Q: What surface of the target does the binder cover?

A: The target is a NUDIX hydrolase domain-like protein from Mucorales, possibly a single domain of it. The binder, a nanobody, covers one helix, the neighbouring strands and several loops, a surface that mixes charged and aromatic side chains. All structures and binding effects here come from computation, and none is measured.

Q: Here are the sequences, each numbered sequentially, with no antibody numbering scheme.

Target: EYGLTAREGRANNTVDENGIRQVAGCLPIDPINHRFLLITSTSDKNVWVIPKGGWEQDETVRQAAMRETWEEAGVKGPLTRHIGTFVEKAREGGIRAHHWIYEMEIREVAQRFPEEHKRERRW

Starting nanobody: QVQLVESGGGLVQSGDSLRLSCTASGRSISTLIMGWYRQAPGKRRELVADINRGGNTYYADSVKGRFTISRDNTKDTVYLQMNSLKPEDTAVYYCNAVSIPSRREYWGKGTQVTVSS

Predicted starting complex, target first:
Amino acid sequence: EYGLTAREGRANNTVDENGIRQVAGCLPIDPINHRFLLITSTSDKNVWVIPKGGWEQDETVRQAAMRETWEEAGVKGPLTRHIGTFVEKAREGGIRAHHWIYEMEIREVAQRFPEEHKRERRW
Amino acid sequence: QVQLVESGGGLVQSGDSLRLSCTASGRSISTLIMGWYRQAPGKRRELVADINRGGNTYYADSVKGRFTISRDNTKDTVYLQMNSLKPEDTAVYYCNAVSIPSRREYWGKGTQVTVSS
Repeated sequence: EYGLTAREGRANNTVDENGIRQVAGCLPIDPINHRFLLITSTSDKNVWVIPKGGWEQDETVRQAAMRETWEEAGVKGPLTRHIGTFVEKAREGGIRAHHWIYEMEIREVAQRFPEEHKRERRW
Repeated sequence: QVQLVESGGGLVQSGDSLRLSCTASGRSISTLIMGWYRQAPGKRRELVADINRGGNTYYADSVKGRFTISRDNTKDTVYLQMNSLKPEDTAVYYCNAVSIPSRREYWGKGTQVTVSS
């Protein structure tokens, strides 16, 4: 059940065996019109990104992907495939995070959602 | 390498129950995130149920309350108990495993579930 508030004070983030933070997110797809949804970055309003965020230990990676997509983009739908797991590099070298990215078929686009004041949505 | 073998599919009537099994080899399921997807004719594959290494579960809205995912780490097997089956549940059901260390996703070959009215 998704609410209108993003989770605050969340349980410990999931890390791998080397302590690398695990991030989950979705590429939300409109398969009928062959388009996908992006949102603005909170750090740079000129940058368009997929919804994603930290994978918390009390959820599966796929649950985390769907939750972050709801919180950041206000869309819901089933996951259809794992697109890939990508490496985020640290500025000084090394690995900052792994990003687990899933394809979501959009079934619902909400008018109100948790990060609606921080994000613009664009097709 | 992880190999996944599904079993337990079949033809049943509306309202019946069915239990799918997925047995993993090559790695203990205690290190894996296990899930079930399904693909109905003419539709895209969709996630049905998911269970993490700690036992936390997820269910799609269409199956919540009727389906239960569970795991038995001693048998390297994950189960999907499907109760109150409906014709809409007709699909090929695929077992799926995710490995954090390898950053890979593994698929079984699928098992057919057909629910007649």

Every swap is made in the nanobody, on the best design so far, the incumbent. What is the expected binding outcome of Y58W?

A: Probably much improved binding, so this mutant becomes the incumbent. Position 58 in CDR2 rests against Q63 and M66 on the target's helix before and after the swap. The larger tryptophan ring plausibly covers them better. Elsewhere, CDR3 gains contact with target V61 and Y102 while CDR2 gives up some contacts, so the benefit may not be purely local.

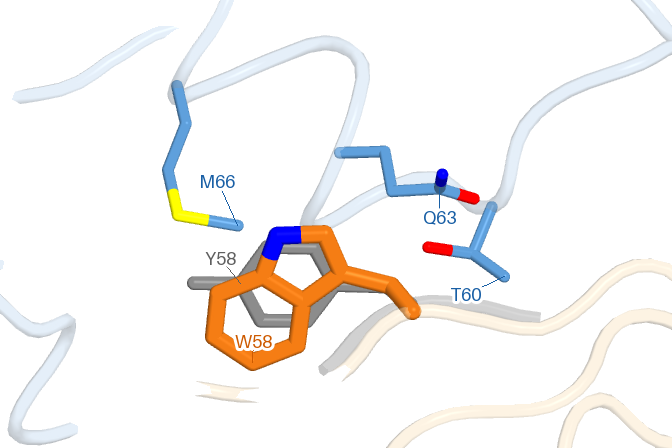
Y58W beside target T60, Q63 and M66, with the old side chain gray, the new one orange and target residues blue. Throughout, dashed lines are the polar contacts of just the one model drawn; the text follows the consensus of the predictions, so the two can differ.

Q: Would trading the incumbent for the D50Q mutant improve our hit?

A: No, a large setback is predicted. Binder D50, in CDR2, hydrogen bonds to target T60 and forms a salt bridge with target R62. With glutamine, no reliable binding arrangement emerges. The amide is longer and uncharged, so it presumably cannot replace the acid next to that arginine.

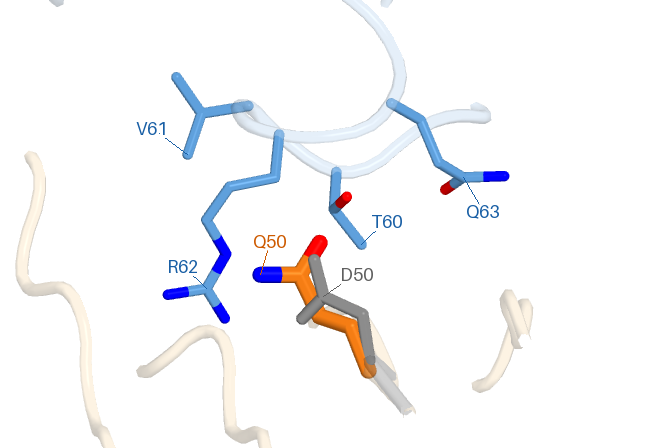
D50Q laid onto the earlier design's pose, with target T60, V61, R62 and Q63.

Q: Does R104P do anything to binding at all?

A: Yes, it sharply weakens predicted binding. Binder R104, in CDR3, only grazes target W100, and proline makes no lasting contact. The losses fall on its neighbours: binder R103 leaves target T85 and H98, and binder V98 leaves target V61. Proline's restricted backbone may bend the loop out of shape.

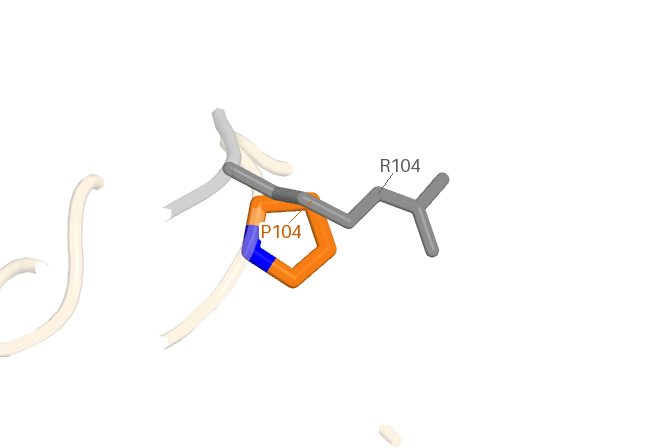
R104P, with no target residue close enough to be drawn.

Q: Is the R103L mutant a stronger or weaker binder than the incumbent?

A: Weaker, by prediction. Binder R103, in CDR3, lies against target T85 and H98, and its backbone hydrogen bonds to T85. Leucine settles instead against target D16, Q22, W55 and W100, while binder I100 loses D16. The nonpolar side chain seems drawn toward the tryptophans, and its new contacts apparently do not repay those it abandons.

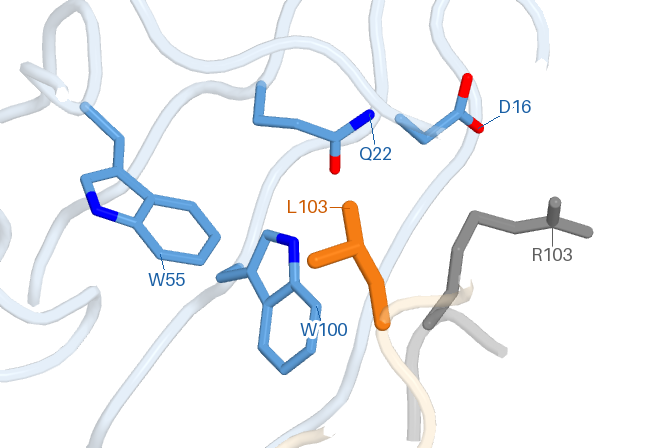
R103L with the old binder laid onto the new pose, near target D16, Q22, W55 and W100.

Q: How would S99M change the binder's engagement with the target?

A: It greatly weakens the modelled engagement. Binder S99, in CDR3, hardly reaches target W100, and methionine finds no steady partner. On either side, binder V98 loses target V61 and binder I100 loses target D16. A few contacts form elsewhere, but the bulkier residue may disturb how the loop presents these neighbours.

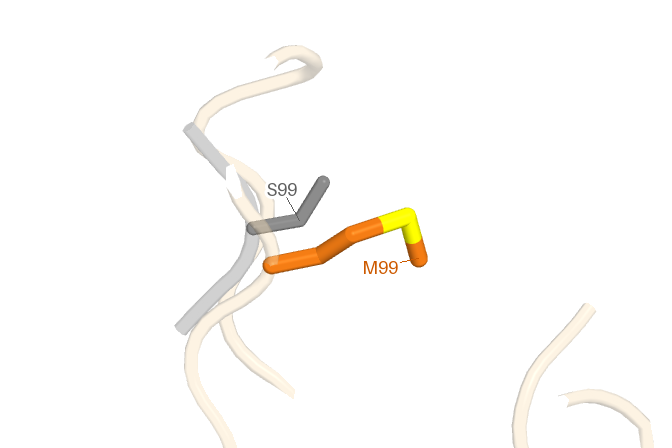
S99M, with no target residue near enough to be shown.

Q: Does binding survive E105R intact?

A: No, it is predicted to weaken severely. Binder E105, in CDR3, forms a salt bridge with target R62, hydrogen bonds to target Y102 and rests against target H82. The mutant has no dependable docked position. Reversing the charge would put two arginines together, a likely source of repulsion.

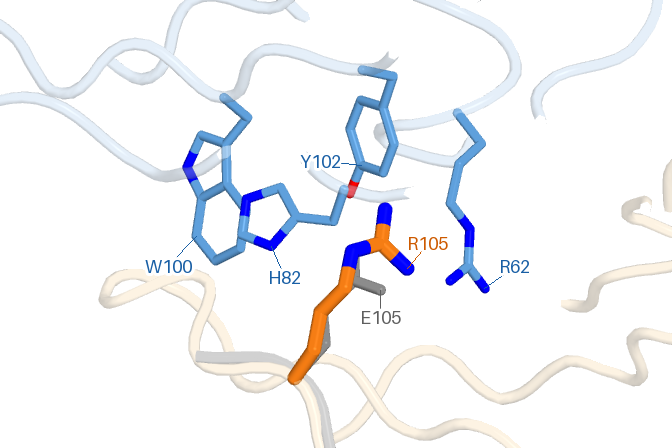
E105R laid onto the earlier design's pose, with target R62, H82, W100 and Y102.

Q: What is the expected binding outcome of E105Y?

A: Probably much diminished binding, again without a credible placement on the target. Tyrosine could in principle stack with target H82 or Y102, but it cannot keep the glutamate's salt bridge to target R62. Since a neutral residue also fares badly, losing the acid may be damaging enough without any repulsion.

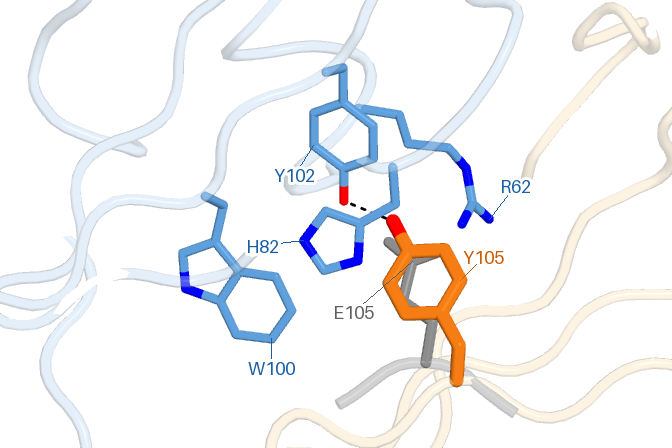
E105Y with target R62, H82, W100 and Y102.

Q: Would replacing the incumbent with the R53P mutant improve our hit?

A: Yes, a predicted improvement, and it becomes the incumbent, carrying W58 and P53. Binder R53, in CDR2, only brushes target T14, and proline has no stable contact. Binder I33 gains target V61, while binder N52 and P101 lose their packing on target T60 and E17 respectively. These shifts do not explain the gain, though proline might steady CDR2 in a useful shape.

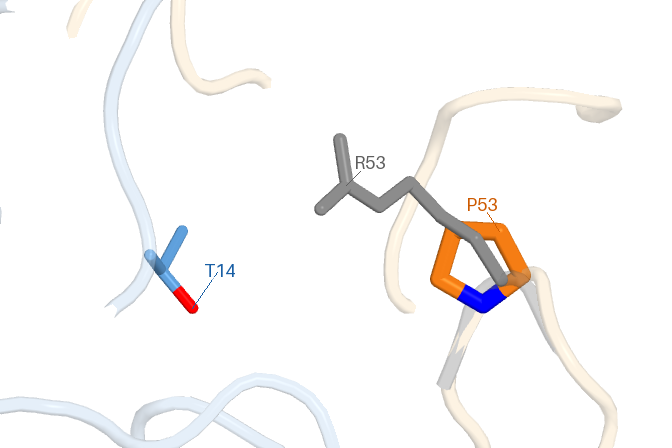
R53P near target T14.

Q: Does I100E have any effect on binding?

A: Yes, it weakens it a great deal in the prediction. Binder I100, in CDR3, fits against target D16, Q22 and W55. Glutamate keeps W55 and touches target W100, but loses the other two, and binder V98 and E105 also shed packing contacts. A charged group probably suits this partly aromatic patch poorly, especially with an aspartate nearby.

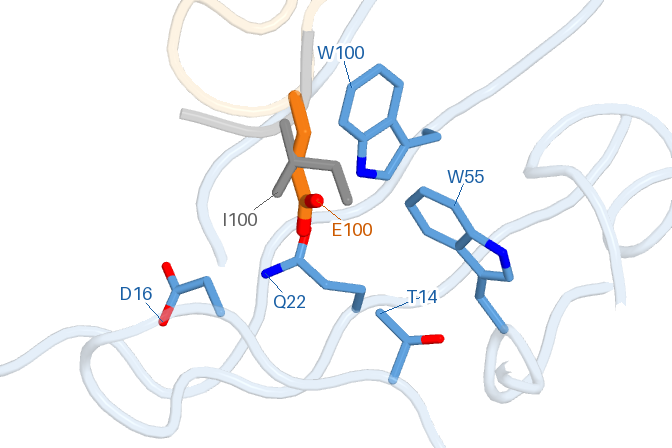
I100E among target T14, D16, Q22, W55 and W100.

Q: Is the D50A mutant stronger or weaker than the incumbent?

A: Far weaker, as computed, with no trustworthy pose. Alanine can supply neither the hydrogen bond to target T60 nor the salt bridge to target R62. As both a smaller and a larger neutral residue do badly here, the aspartate's charge is the likely requirement.

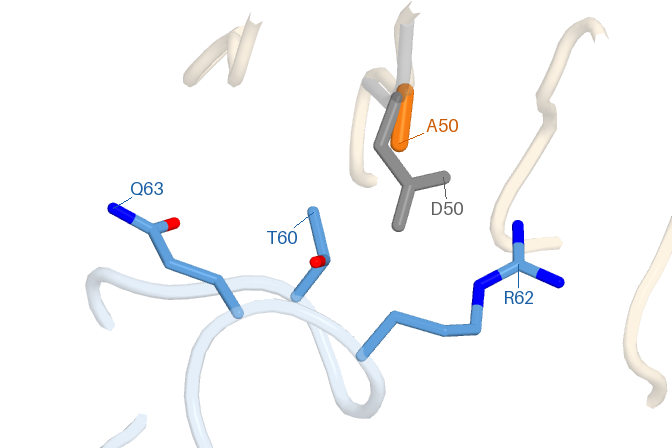
D50A laid onto the earlier design's pose, with target T60, R62 and Q63.

Q: How would E105Y change engagement now that the incumbent carries P53?

A: It again weakens predicted engagement drastically, leaving the binder's position uncertain. The glutamate still links target R62, H82 and Y102 in this incumbent, and the proline in CDR2 evidently does not make up for removing it.

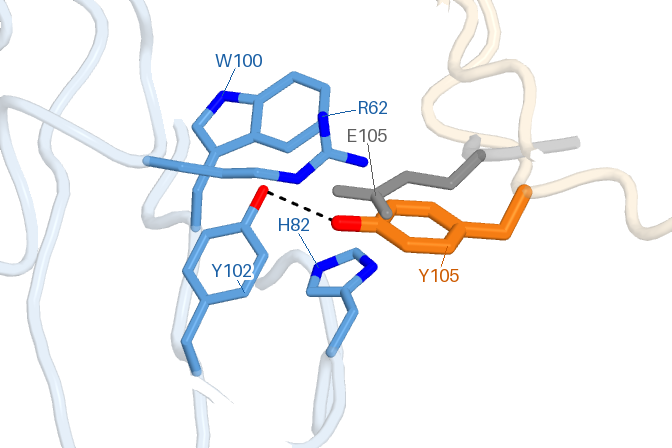
E105Y in the P53 background, with target R62, H82, W100 and Y102.

Q: Does binding come through R103G intact?

A: No, it is expected to weaken greatly, and no convincing complex forms. In this incumbent, binder R103 lies across target T85, H98 and W100. Glycine removes the whole side chain and makes the backbone more flexible, and either change could unseat CDR3.

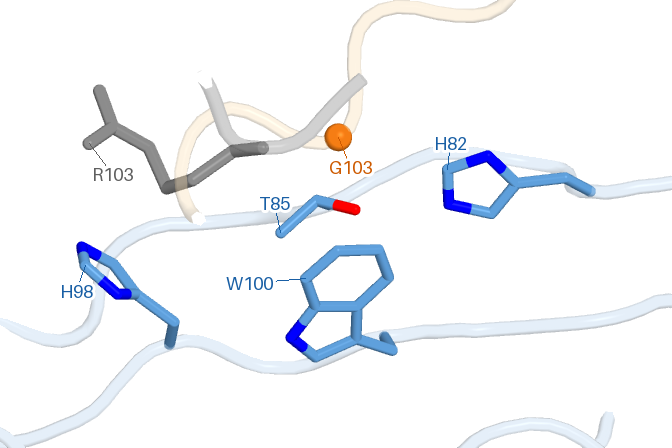
R103G with target H82, T85, H98 and W100.

Q: What is the expected binding outcome of R103K?

A: Probably unchanged binding, so the incumbent stays. Lysine keeps the contacts with target T85, H98 and W100, and adds a backbone hydrogen bond to T85 and salt bridges to target D16 and E17. Binder I100 loses target Q22. Exposed salt bridges often yield little because water competes for the charges, which may apply here. Taken with leucine and glycine, this suggests a preference for a long, positively charged side chain.

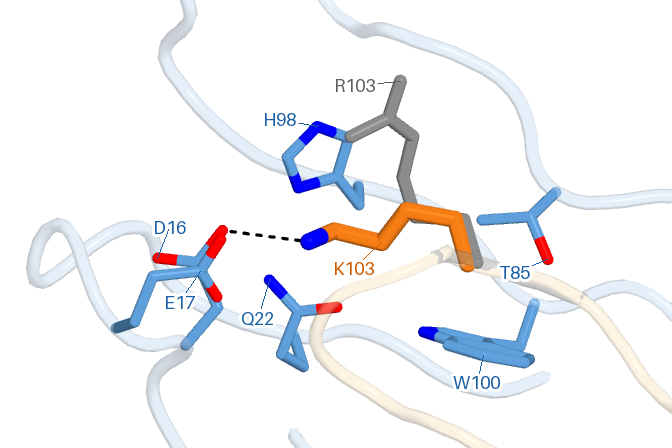
R103K with target D16, E17, Q22, T85, H98 and W100.

Q: Would exchanging the incumbent for the E105Q mutant improve our hit?

A: No, the prediction is a major setback, with no well-defined binding mode. Glutamine has nearly the shape of glutamate and can still form hydrogen bonds, but it offers target R62 no negative charge. That makes it the clearest sign that charge is what matters at this position.

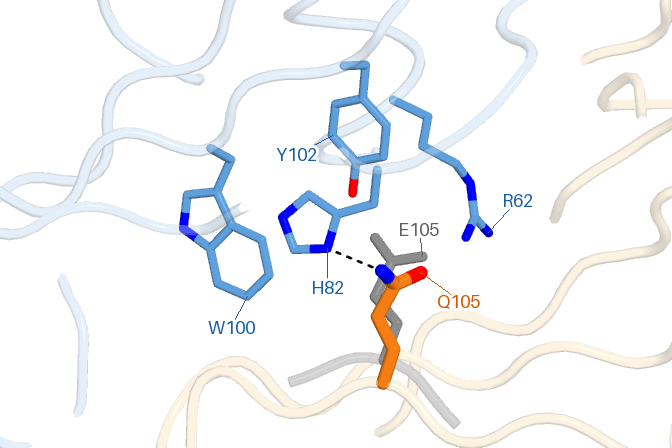
E105Q with target R62, H82, W100 and Y102.

Q: Does I100R make any difference to binding?

A: Yes, it strongly weakens computed binding. Arginine might seem a good partner for target D16, yet the isoleucine's fit against target D16, Q22 and W55 gives way to no reliable pose at all. With both charges faring badly, the site appears to prefer a compact nonpolar residue.

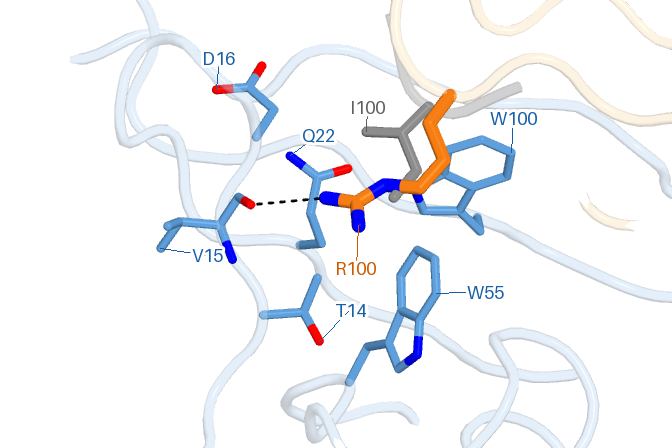
I100R among target T14, V15, D16, Q22, W55 and W100.

Q: Is the N96L mutant a stronger or weaker binder than the incumbent?

A: Much weaker, the prediction says. Binder N96, at the base of CDR3, hydrogen bonds to target R62, whereas leucine merely presses against it. Binder Y37 picks up a hydrogen bond to that arginine, but binder D50 loses its salt bridge, and framework L47 no longer packs against target L79. Leucine seems to upset the polar network around the arginine.

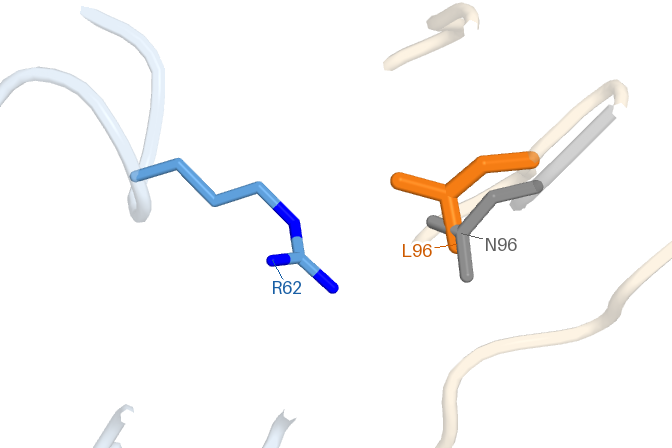
N96L beside target R62.

Q: How would S99V alter engagement with the target?

A: It weakens modelled engagement by a wide margin. The serine's faint touch on target W100 is gone, and valine makes no consistent contact. Binder V98 loses target V61, and binder I100 loses target D16 and Q22. The resemblance to the methionine mutant suggests that the loop's shape depends on a small or polar residue here.

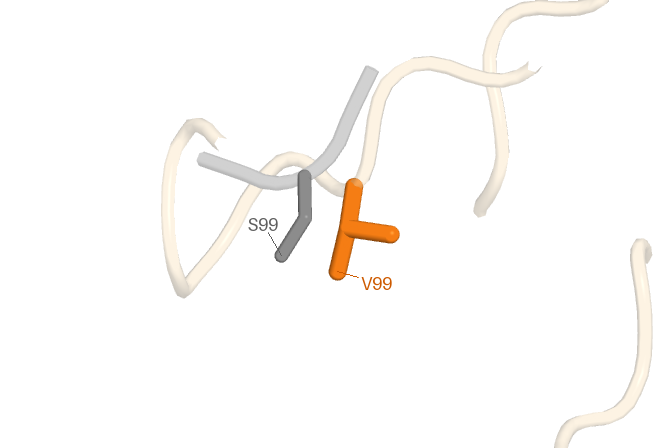
S99V, with no target residue within drawing range.

Q: Does binding survive I33V intact?

A: Yes, and it is predicted to improve, making this mutant the incumbent. Binder I33, in CDR1, touches target W55, T60 and V61. Valine, one carbon smaller, keeps the first two. Binder N52 regains target T60 and hydrogen bonds to the backbone of target Q57, so the trim may let CDR2 settle closer.

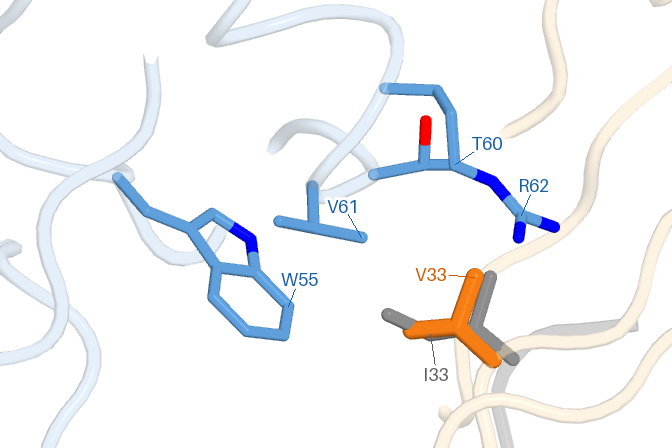
I33V with target W55, T60, V61 and R62.

Q: Which design comes out best overall?

A: The one carrying Y58W, R53P and I33V. Its predicted binding is far better than the starting nanobody's, and its interface is modelled with confidence.

Final nanobody: QVQLVESGGGLVQSGDSLRLSCTASGRSISTLVMGWYRQAPGKRRELVADINPGGNTWYADSVKGRFTISRDNTKDTVYLQMNSLKPEDTAVYYCNAVSIPSRREYWGKGTQVTVSS

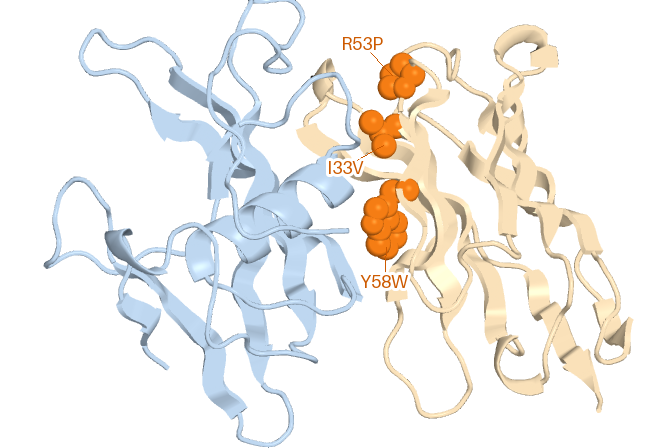
The whole final complex, with the target pale blue, the binder pale orange and the side chains that differ from the start as orange spheres.

Q: What does this target want from a binder?

A: Above all, the predictions favor surrounding target R62 with acids at binder positions 50 and 105 and a hydrogen-bonding asparagine at 96. Around that centre, they favor tryptophan at binder 58 against target Q63 and M66, valine at 33 against target W55 and T60, and proline at 53. In CDR3, they favor nonpolar isoleucine at 100 beside target W55, and arginine or lysine at 103 across target T85 and H98. Binder R44, L47 and V98 also contribute contacts, though no swap tests them.

The changes to avoid are removing either acid, putting leucine at 96, adding charge at 100 and giving up the long basic side chain at 103. The predictions also favor keeping binder S99 and R104: they scarcely touch the target, yet larger nonpolar residues at 99 and proline at 104 appear to pull their neighbours out of place.